User: The target is a DUF1653 domain-containing protein, or possibly one domain of it: MDVKLGKYCHFKGAEYEVIGVAKHSETQEELVIYKALHDSALWARPKTMFLEKVTKDGKTFPRFEYISS
The starting design is an 81-residue minibinder: SVADELAESENPNAPARVLGERTVIDAKGFPVSKRLDLLTRKGKPPRYRLMALWRDPRTGQLYVRILVFPSLAEARRALNQ

Here is the predicted structure of the unmutated complex.
Amino acid sequence: MDVKLGKYCHFKGAEYEVIGVAKHSETQEELVIYKALHDSALWARPKTMFLEKVTKDGKTFPRFEYISS
Amino acid sequence: SVADELAESENPNAPARVLGERTVIDAKGFPVSKRLDLLTRKGKPPRYRLMALWRDPRTGQLYVRILVFPSLAEARRALNQ
């Protein structure tokens, strides 16, 4: 399953840019590589956790929602 | 774990700060992008995280290695290697 590169909105409102999906060289785990737009910090999150959905108050929505390329 | 450390990026009280970036050439002659970030949490010691990214030119596969250091000096040595 492919992760689209580009801009995403985290469900708490912060915006990130996904620059790629990498394989961790030691564990072989797939990690989504993304940059926080407000401070340019670079982050990595397991692909399954990046794609997971959040349930809050009986509503389900993506943790990171794709916005644009 | 790597996943636990990275989940903290969504915490508004855990600011991050770019300390440096380098591209180095590995032993096979291919570029490796290195990025050093300072990760802080209120009431916790700072963490110095180095992220190294490179692409296998034969397959196009992106790879990452993540290292965390307790001191700036160790982190800067790793950035410069």
How does it sit on the target?

Reply: The structures and binding effects described here are all computed rather than measured. The binder's fourth strand pairs with the target, L62 and V64 making backbone hydrogen bonds to target K23 and S25, while R65 forms a salt bridge with target E26. The second and third strands cover target L42 and W43, and the first helix reaches target H24, W43 and R45. The best design at any point serves as the reference for the next trial.

User: The first trial is V64S. Binder V64 rests against target A22, H24, L31 and I33. How should the variant rank in predicted binding?

Reply: Below the reference. Serine keeps the strand pairing and adds a hydrogen bond involving target S25, but loses the side-chain packing. A small polar group probably leaves this largely nonpolar patch poorly covered.

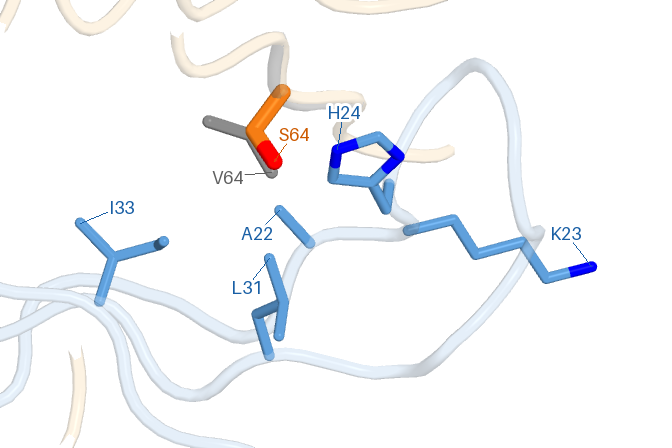
V64S beside target A22, K23, H24, L31 and I33, with the old side chain gray, the new one orange and target residues blue. The close-ups each come from a single predicted structure, whose polar contacts are dashed; the discussion ignores those that don't recur across predictions.

User: In M51F+V64F, the valine changes along with third-strand M51, which lies against target L42 and W43. Does that improve predicted binding?

Reply: No, it worsens it. F51 adds target A44, while F64 gains target K23 but loses I33. The rings may be too bulky, though neither can be blamed alone.

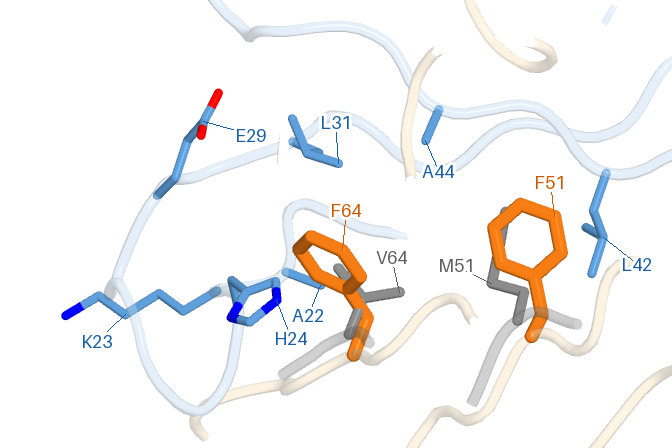
M51F+V64F with target A22, K23, H24, L31, L42 and A44.

User: Take D37E+L53H. Second-strand D37 grazes target A41 and L42, and third-strand L53 meets target I33. Does predicted binding drop?

Reply: Yes, it drops. E37 sits closer and hydrogen-bonds to the backbone of target L42, but H53 leaves I33. Losing that hydrophobic contact may outweigh the new bond.

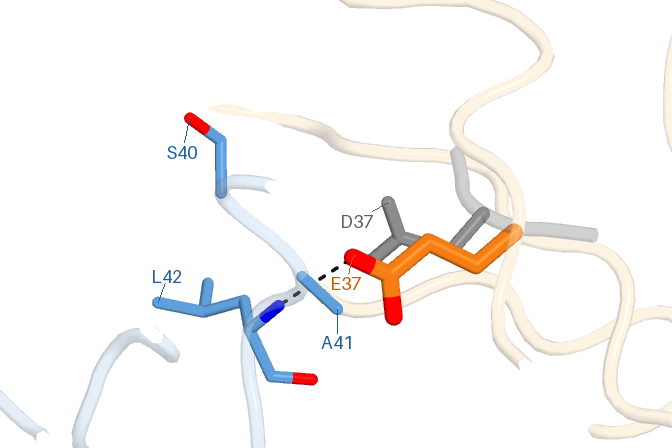
D37E with target S40, A41 and L42.

User: Binder L62 covers target G20, V21 and A22. I claim L62Y and the reference are predicted to bind about equally. True or false?

Reply: False; the variant is predicted to bind far worse. Tyrosine keeps the backbone bond but, of those residues, touches only A22. Binder V64 also loses target I33, and S9 loses target W43. The large ring probably fits badly and shifts the binder.

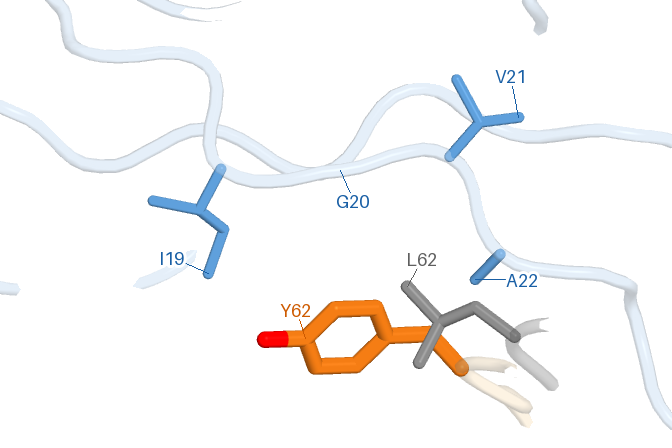
L62Y with target I19, G20, V21 and A22.

User: D37W replaces the aspartate at the edge of target A41 and L42. Where does it rank?

Reply: Below the reference, in the prediction. Tryptophan only brushes target L42. Binder A7 gains target M49, but S9 and V18 lose target W43 and S40. The added bulk seems to find nothing to fill.

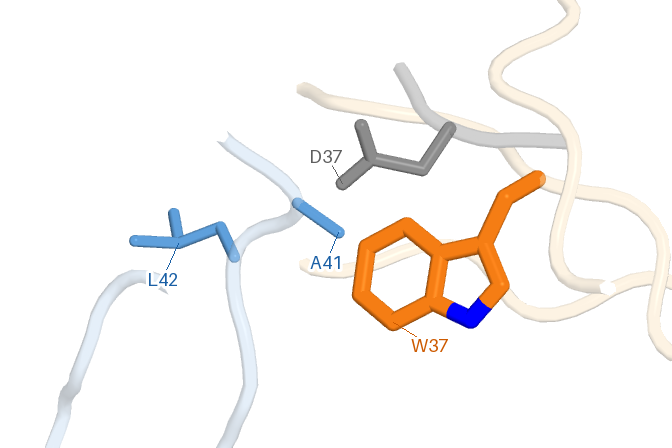
D37W with target A41 and L42.

User: Now R35K+I66V. Binder R35 hydrogen-bonds to the backbone of target S40 and leans on L42, while I66 skims target H24, L31 and A44. Is this a better binder?

Reply: No, it is predicted to be about the same. Lysine reproduces the arginine's contacts, and V66 still skims target H24. Either long, basic side chain apparently serves at 35.

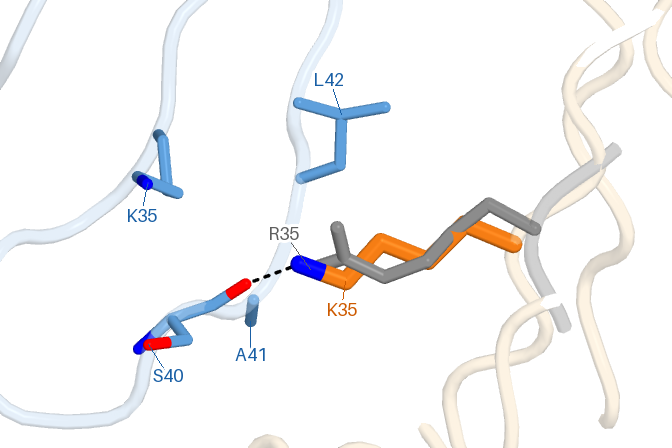
R35K with target K35, S40, A41 and L42.

User: Consider S9L+P15S. S9, in the binder's first helix, touches target W43, and first-strand P15 has no lasting contact. Does modelled binding fall?

Reply: No, it climbs, and this variant becomes the reference. L9 has no consistent contact and S15 only grazes target W43, but binder E10 and A14 now settle against that tryptophan. The helix and following loop may be reseating, so the benefit looks indirect and cannot be assigned to either substitution.

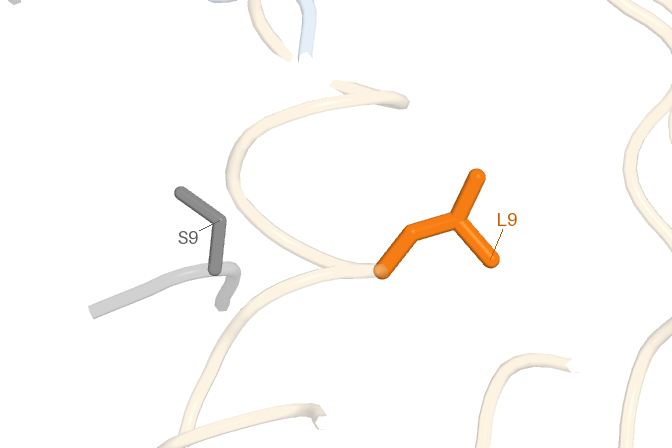
S9L, with the old binder laid onto the new pose and no target residue close enough to draw.

User: Next is E10F+L62M. Binder E10 touches target W43 and forms a salt bridge with R45; L62 spans target G20 to A22. Is it true that predicted binding stays about equal?

Reply: False; it is worse. F10 meets target Y34, R45 and F64 but gives up the salt bridge and W43, which binder A14 and L39 also leave. M62 loses target V21. Either change could be responsible.

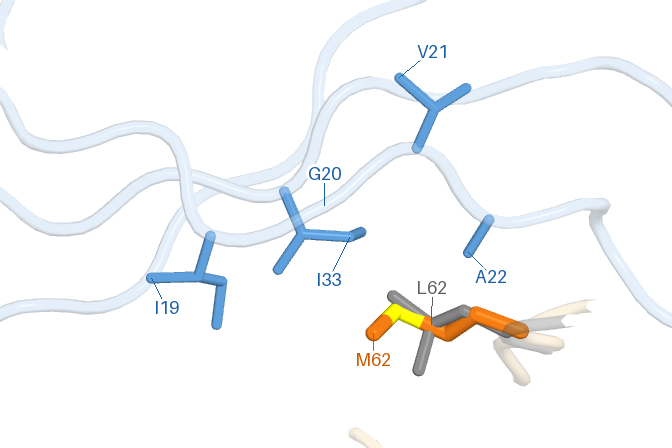
L62M with target G20, V21, A22 and I33.

User: In Q61M+V64I, fourth-strand Q61 starts against target K23, and V64 against target A22, L31 and I33. How does the variant rank?

Reply: It is predicted to fall below the reference. M61 loses its contact, and I64 trades target I33 for H24. Even one extra carbon may disturb the fit at 64, but the loss at 61 could matter too.

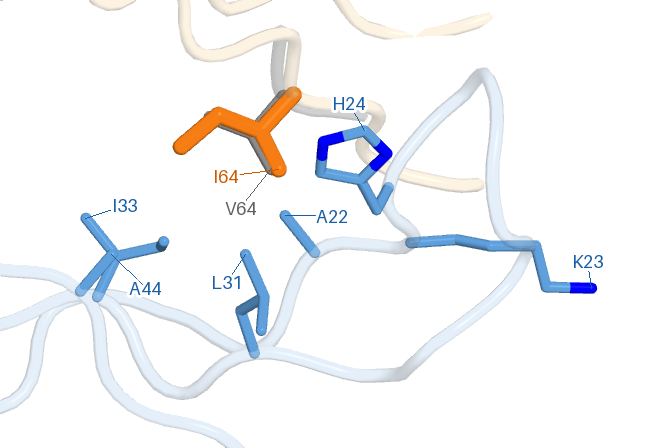
V64I with target A22, K23, H24, L31 and I33.

User: L53I+Q61S changes the binder residues touching target I33 and K23, respectively. Is it expected to bind better?

Reply: No, worse. I53 only brushes target I33 and L42, and S61 makes no regular contact. Both side chains plausibly lack the reach of the originals.

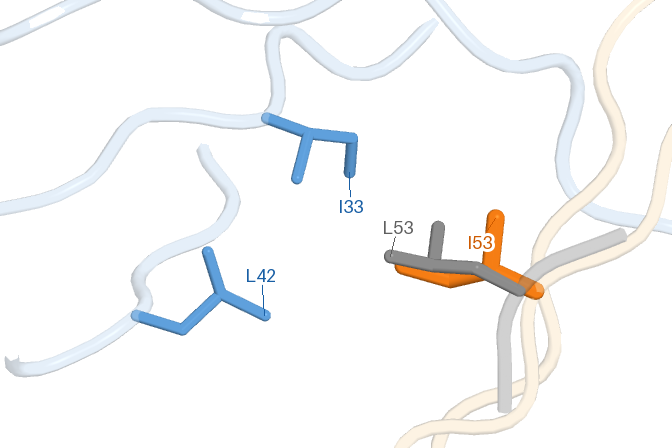
L53I with target I33 and L42.

User: What about N13Q+L62I? Binder loop residue N13 grazes target K12, and L62 lies along target G20 to A22. Does predicted binding drop?

Reply: Yes. Q13 has no persistent contact, and I62 keeps A22 and the backbone bond but loses target G20 and V21. Leucine's shape may matter beyond its hydrophobicity, although this pair does not isolate it.

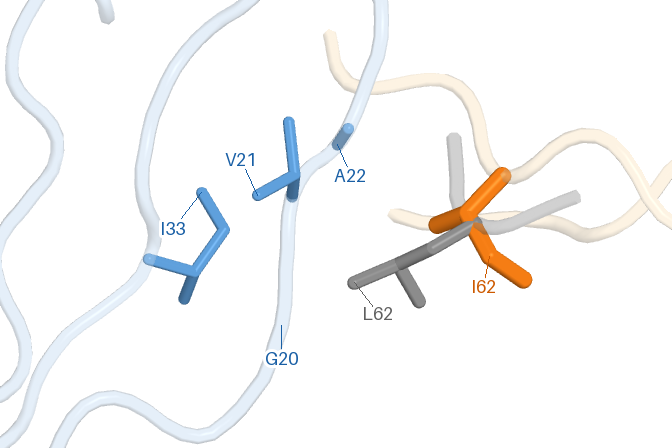
L62I with target G20, V21, A22 and I33.

User: R55K+V64I changes third-strand R55, which stays clear of the target, and the valine against target A22, L31 and I33. True or false: predicted binding matches the reference?

Reply: False; the variant does worse. K55 stays clear too, while I64 again loses target I33, and the first helix sheds contacts. Two setbacks with isoleucine cast suspicion on it, though it is never tried alone.

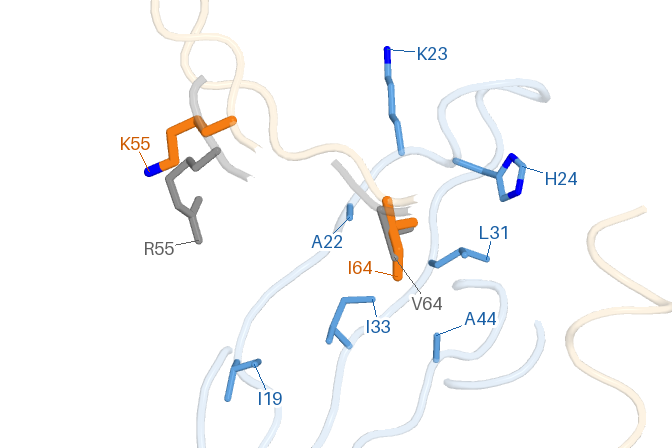
R55K+V64I with target A22, K23, H24, L31 and I33.

User: Binder L39, on the second strand, sits against target W43. Where does L39S rank?

Reply: Its predicted binding is below the reference. Serine loses the contact, and binder E10 and A14 also leave W43, although L9 reaches it. The aromatic ring probably needs a sizeable nonpolar partner here.

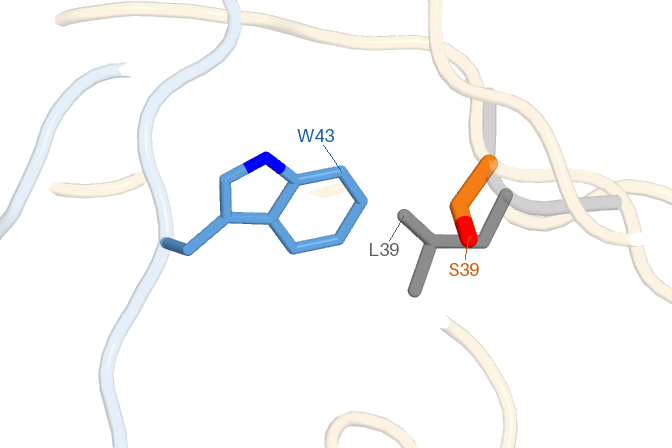
L39S with target W43.

User: In the reference, binder D37 just grazes target L42. Does D37Q make a better binder?

Reply: Yes, by the prediction, and it becomes the new reference. Q37 rests on target A41 and hydrogen-bonds to the backbone of L42, while binder E10 and A14 lose target W43. The longer side chain probably supplies the reach. Glutamate made a similar bond in a variant that fared worse, but it was charged and came with L53H.

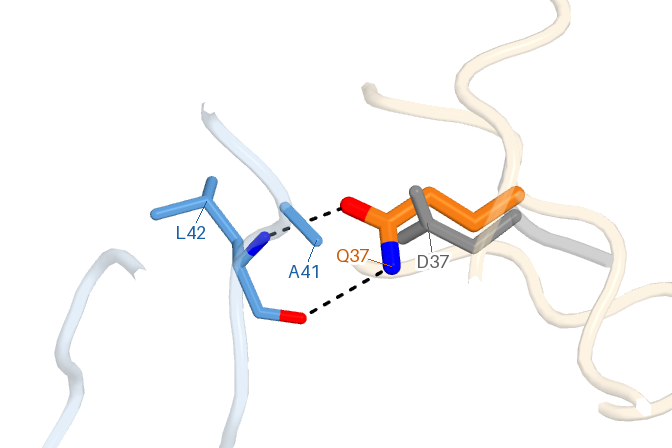
D37Q with target A41 and L42.

User: D26N alters a first-strand binder residue with no stable target contact. Does modelled binding decline?

Reply: No, it holds steady, and the reference stays. N26 also remains off the interface, so the charge here seems unimportant.

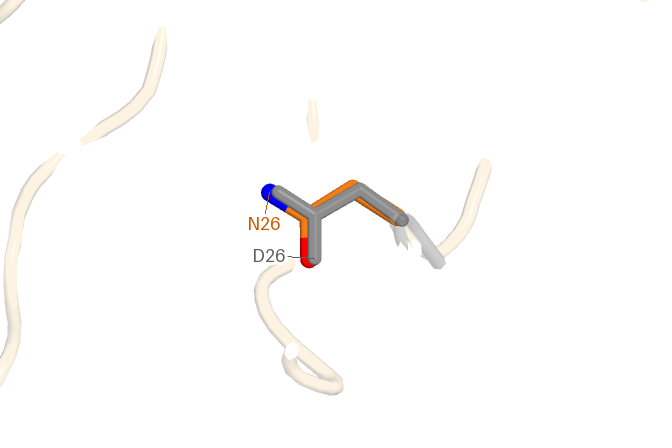
D26N, with no target residue close enough to draw.

User: Take E10A+L62G. Binder E10 now touches target A44 and hydrogen-bonds to its backbone; L62 still covers target G20 to A22. Are variant and reference about equal?

Reply: No, the variant is predicted to bind worse. A10 touches target M49 but loses the hydrogen bond. G62 keeps only its backbone pairing, and binder Q37 loses target A41. Stripping back both side chains likely removes useful contact, in unknown proportions.

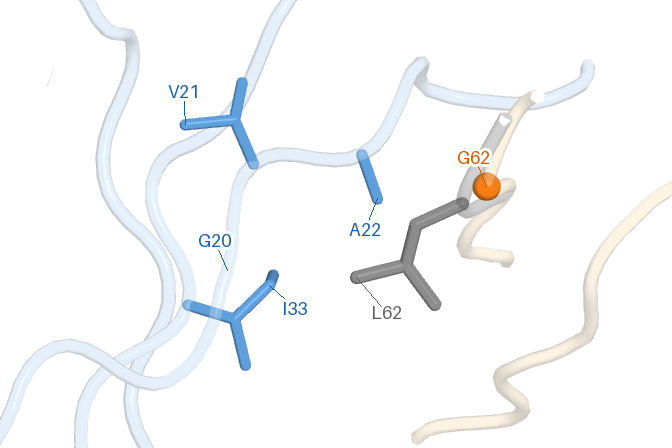
L62G with target G20, V21, A22 and I33.

User: L6M+A7W changes the first helix, where L6 brushes target E29 and A44, and A7 touches target M49. How does it rank?

Reply: Level with the reference in predicted binding, so it is not carried forward. M6 reaches target R45 and M49, while W7 only skims M49. The gains and losses may cancel.

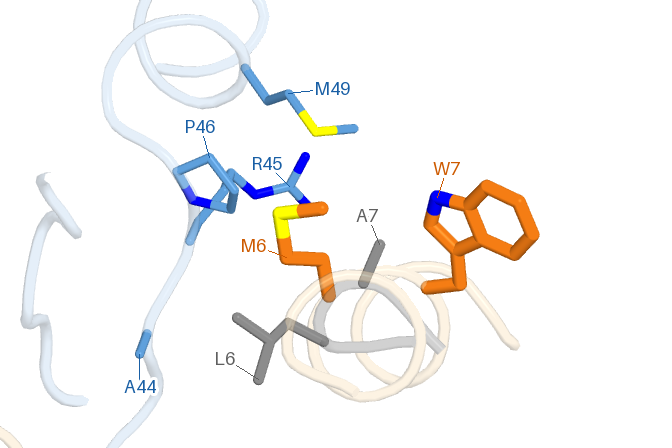
L6M+A7W with target A44, R45, P46 and M49, the old binder laid onto the new pose.

User: Binder V64 now lies against target A22, H24 and I33. Does V64Q improve predicted binding?

Reply: No, it weakens it. Glutamine keeps the strand pairing and touches target L31 and I33, but loses A22 and H24. A polar amide probably suits this patch less well than compact valine.

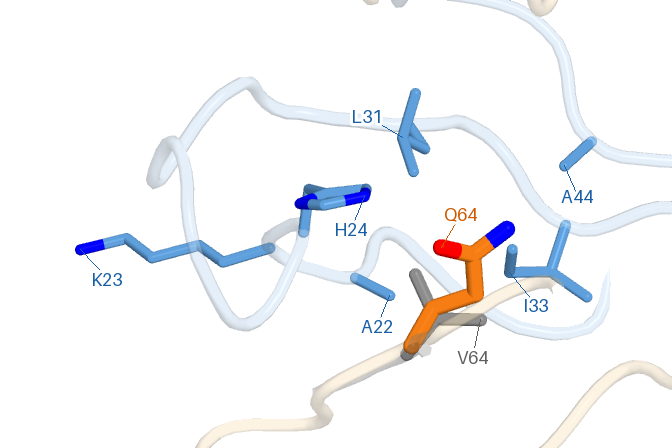
V64Q with target A22, K23, H24, L31, I33 and A44.

User: Which design is best overall?

Reply: The one carrying S9L+P15S+D37Q: SVADELAELENPNASARVLGERTVIDAKGFPVSKRLQLLTRKGKPPRYRLMALWRDPRTGQLYVRILVFPSLAEARRALNQ
It is predicted to bind far better than the start, with a confidently modelled interface.

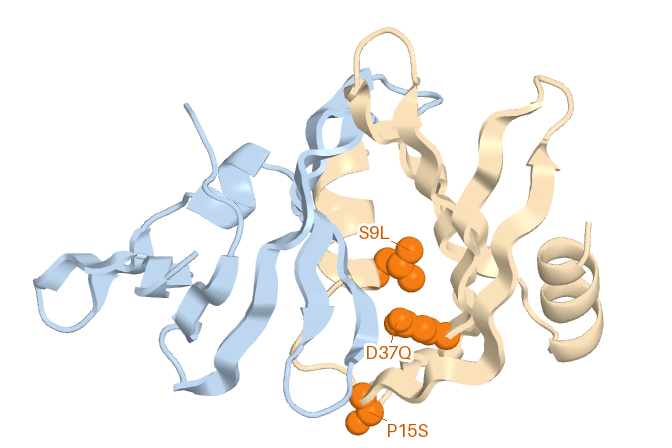
The whole final complex, with the target pale blue, the binder pale orange and side chains that differ from the start as orange spheres.

User: What does this target want from a binder?

Reply: The predictions favor a strand paired with target K23 and S25, with leucine at binder 62 covering target G20 to A22 and valine at 64 reaching target I33. Every variant replacing either fares worse despite keeping the backbone bonds. Binder L53 against target I33 and Q61 against target K23 also look worth keeping, though they only change in pairs.

Around target L42 and W43, the predictions favor nonpolar side chains such as binder L39 and M51, alongside hydrogen bonds to the target backbone from glutamine at 37 and arginine or lysine at 35. The L9 and S15 pair helps, apparently indirectly, while positions 6, 7, 26 and 66 tolerate the changes tried. They argue against bulky aromatics at 37 and 62, and against polar replacements at 39 and 64.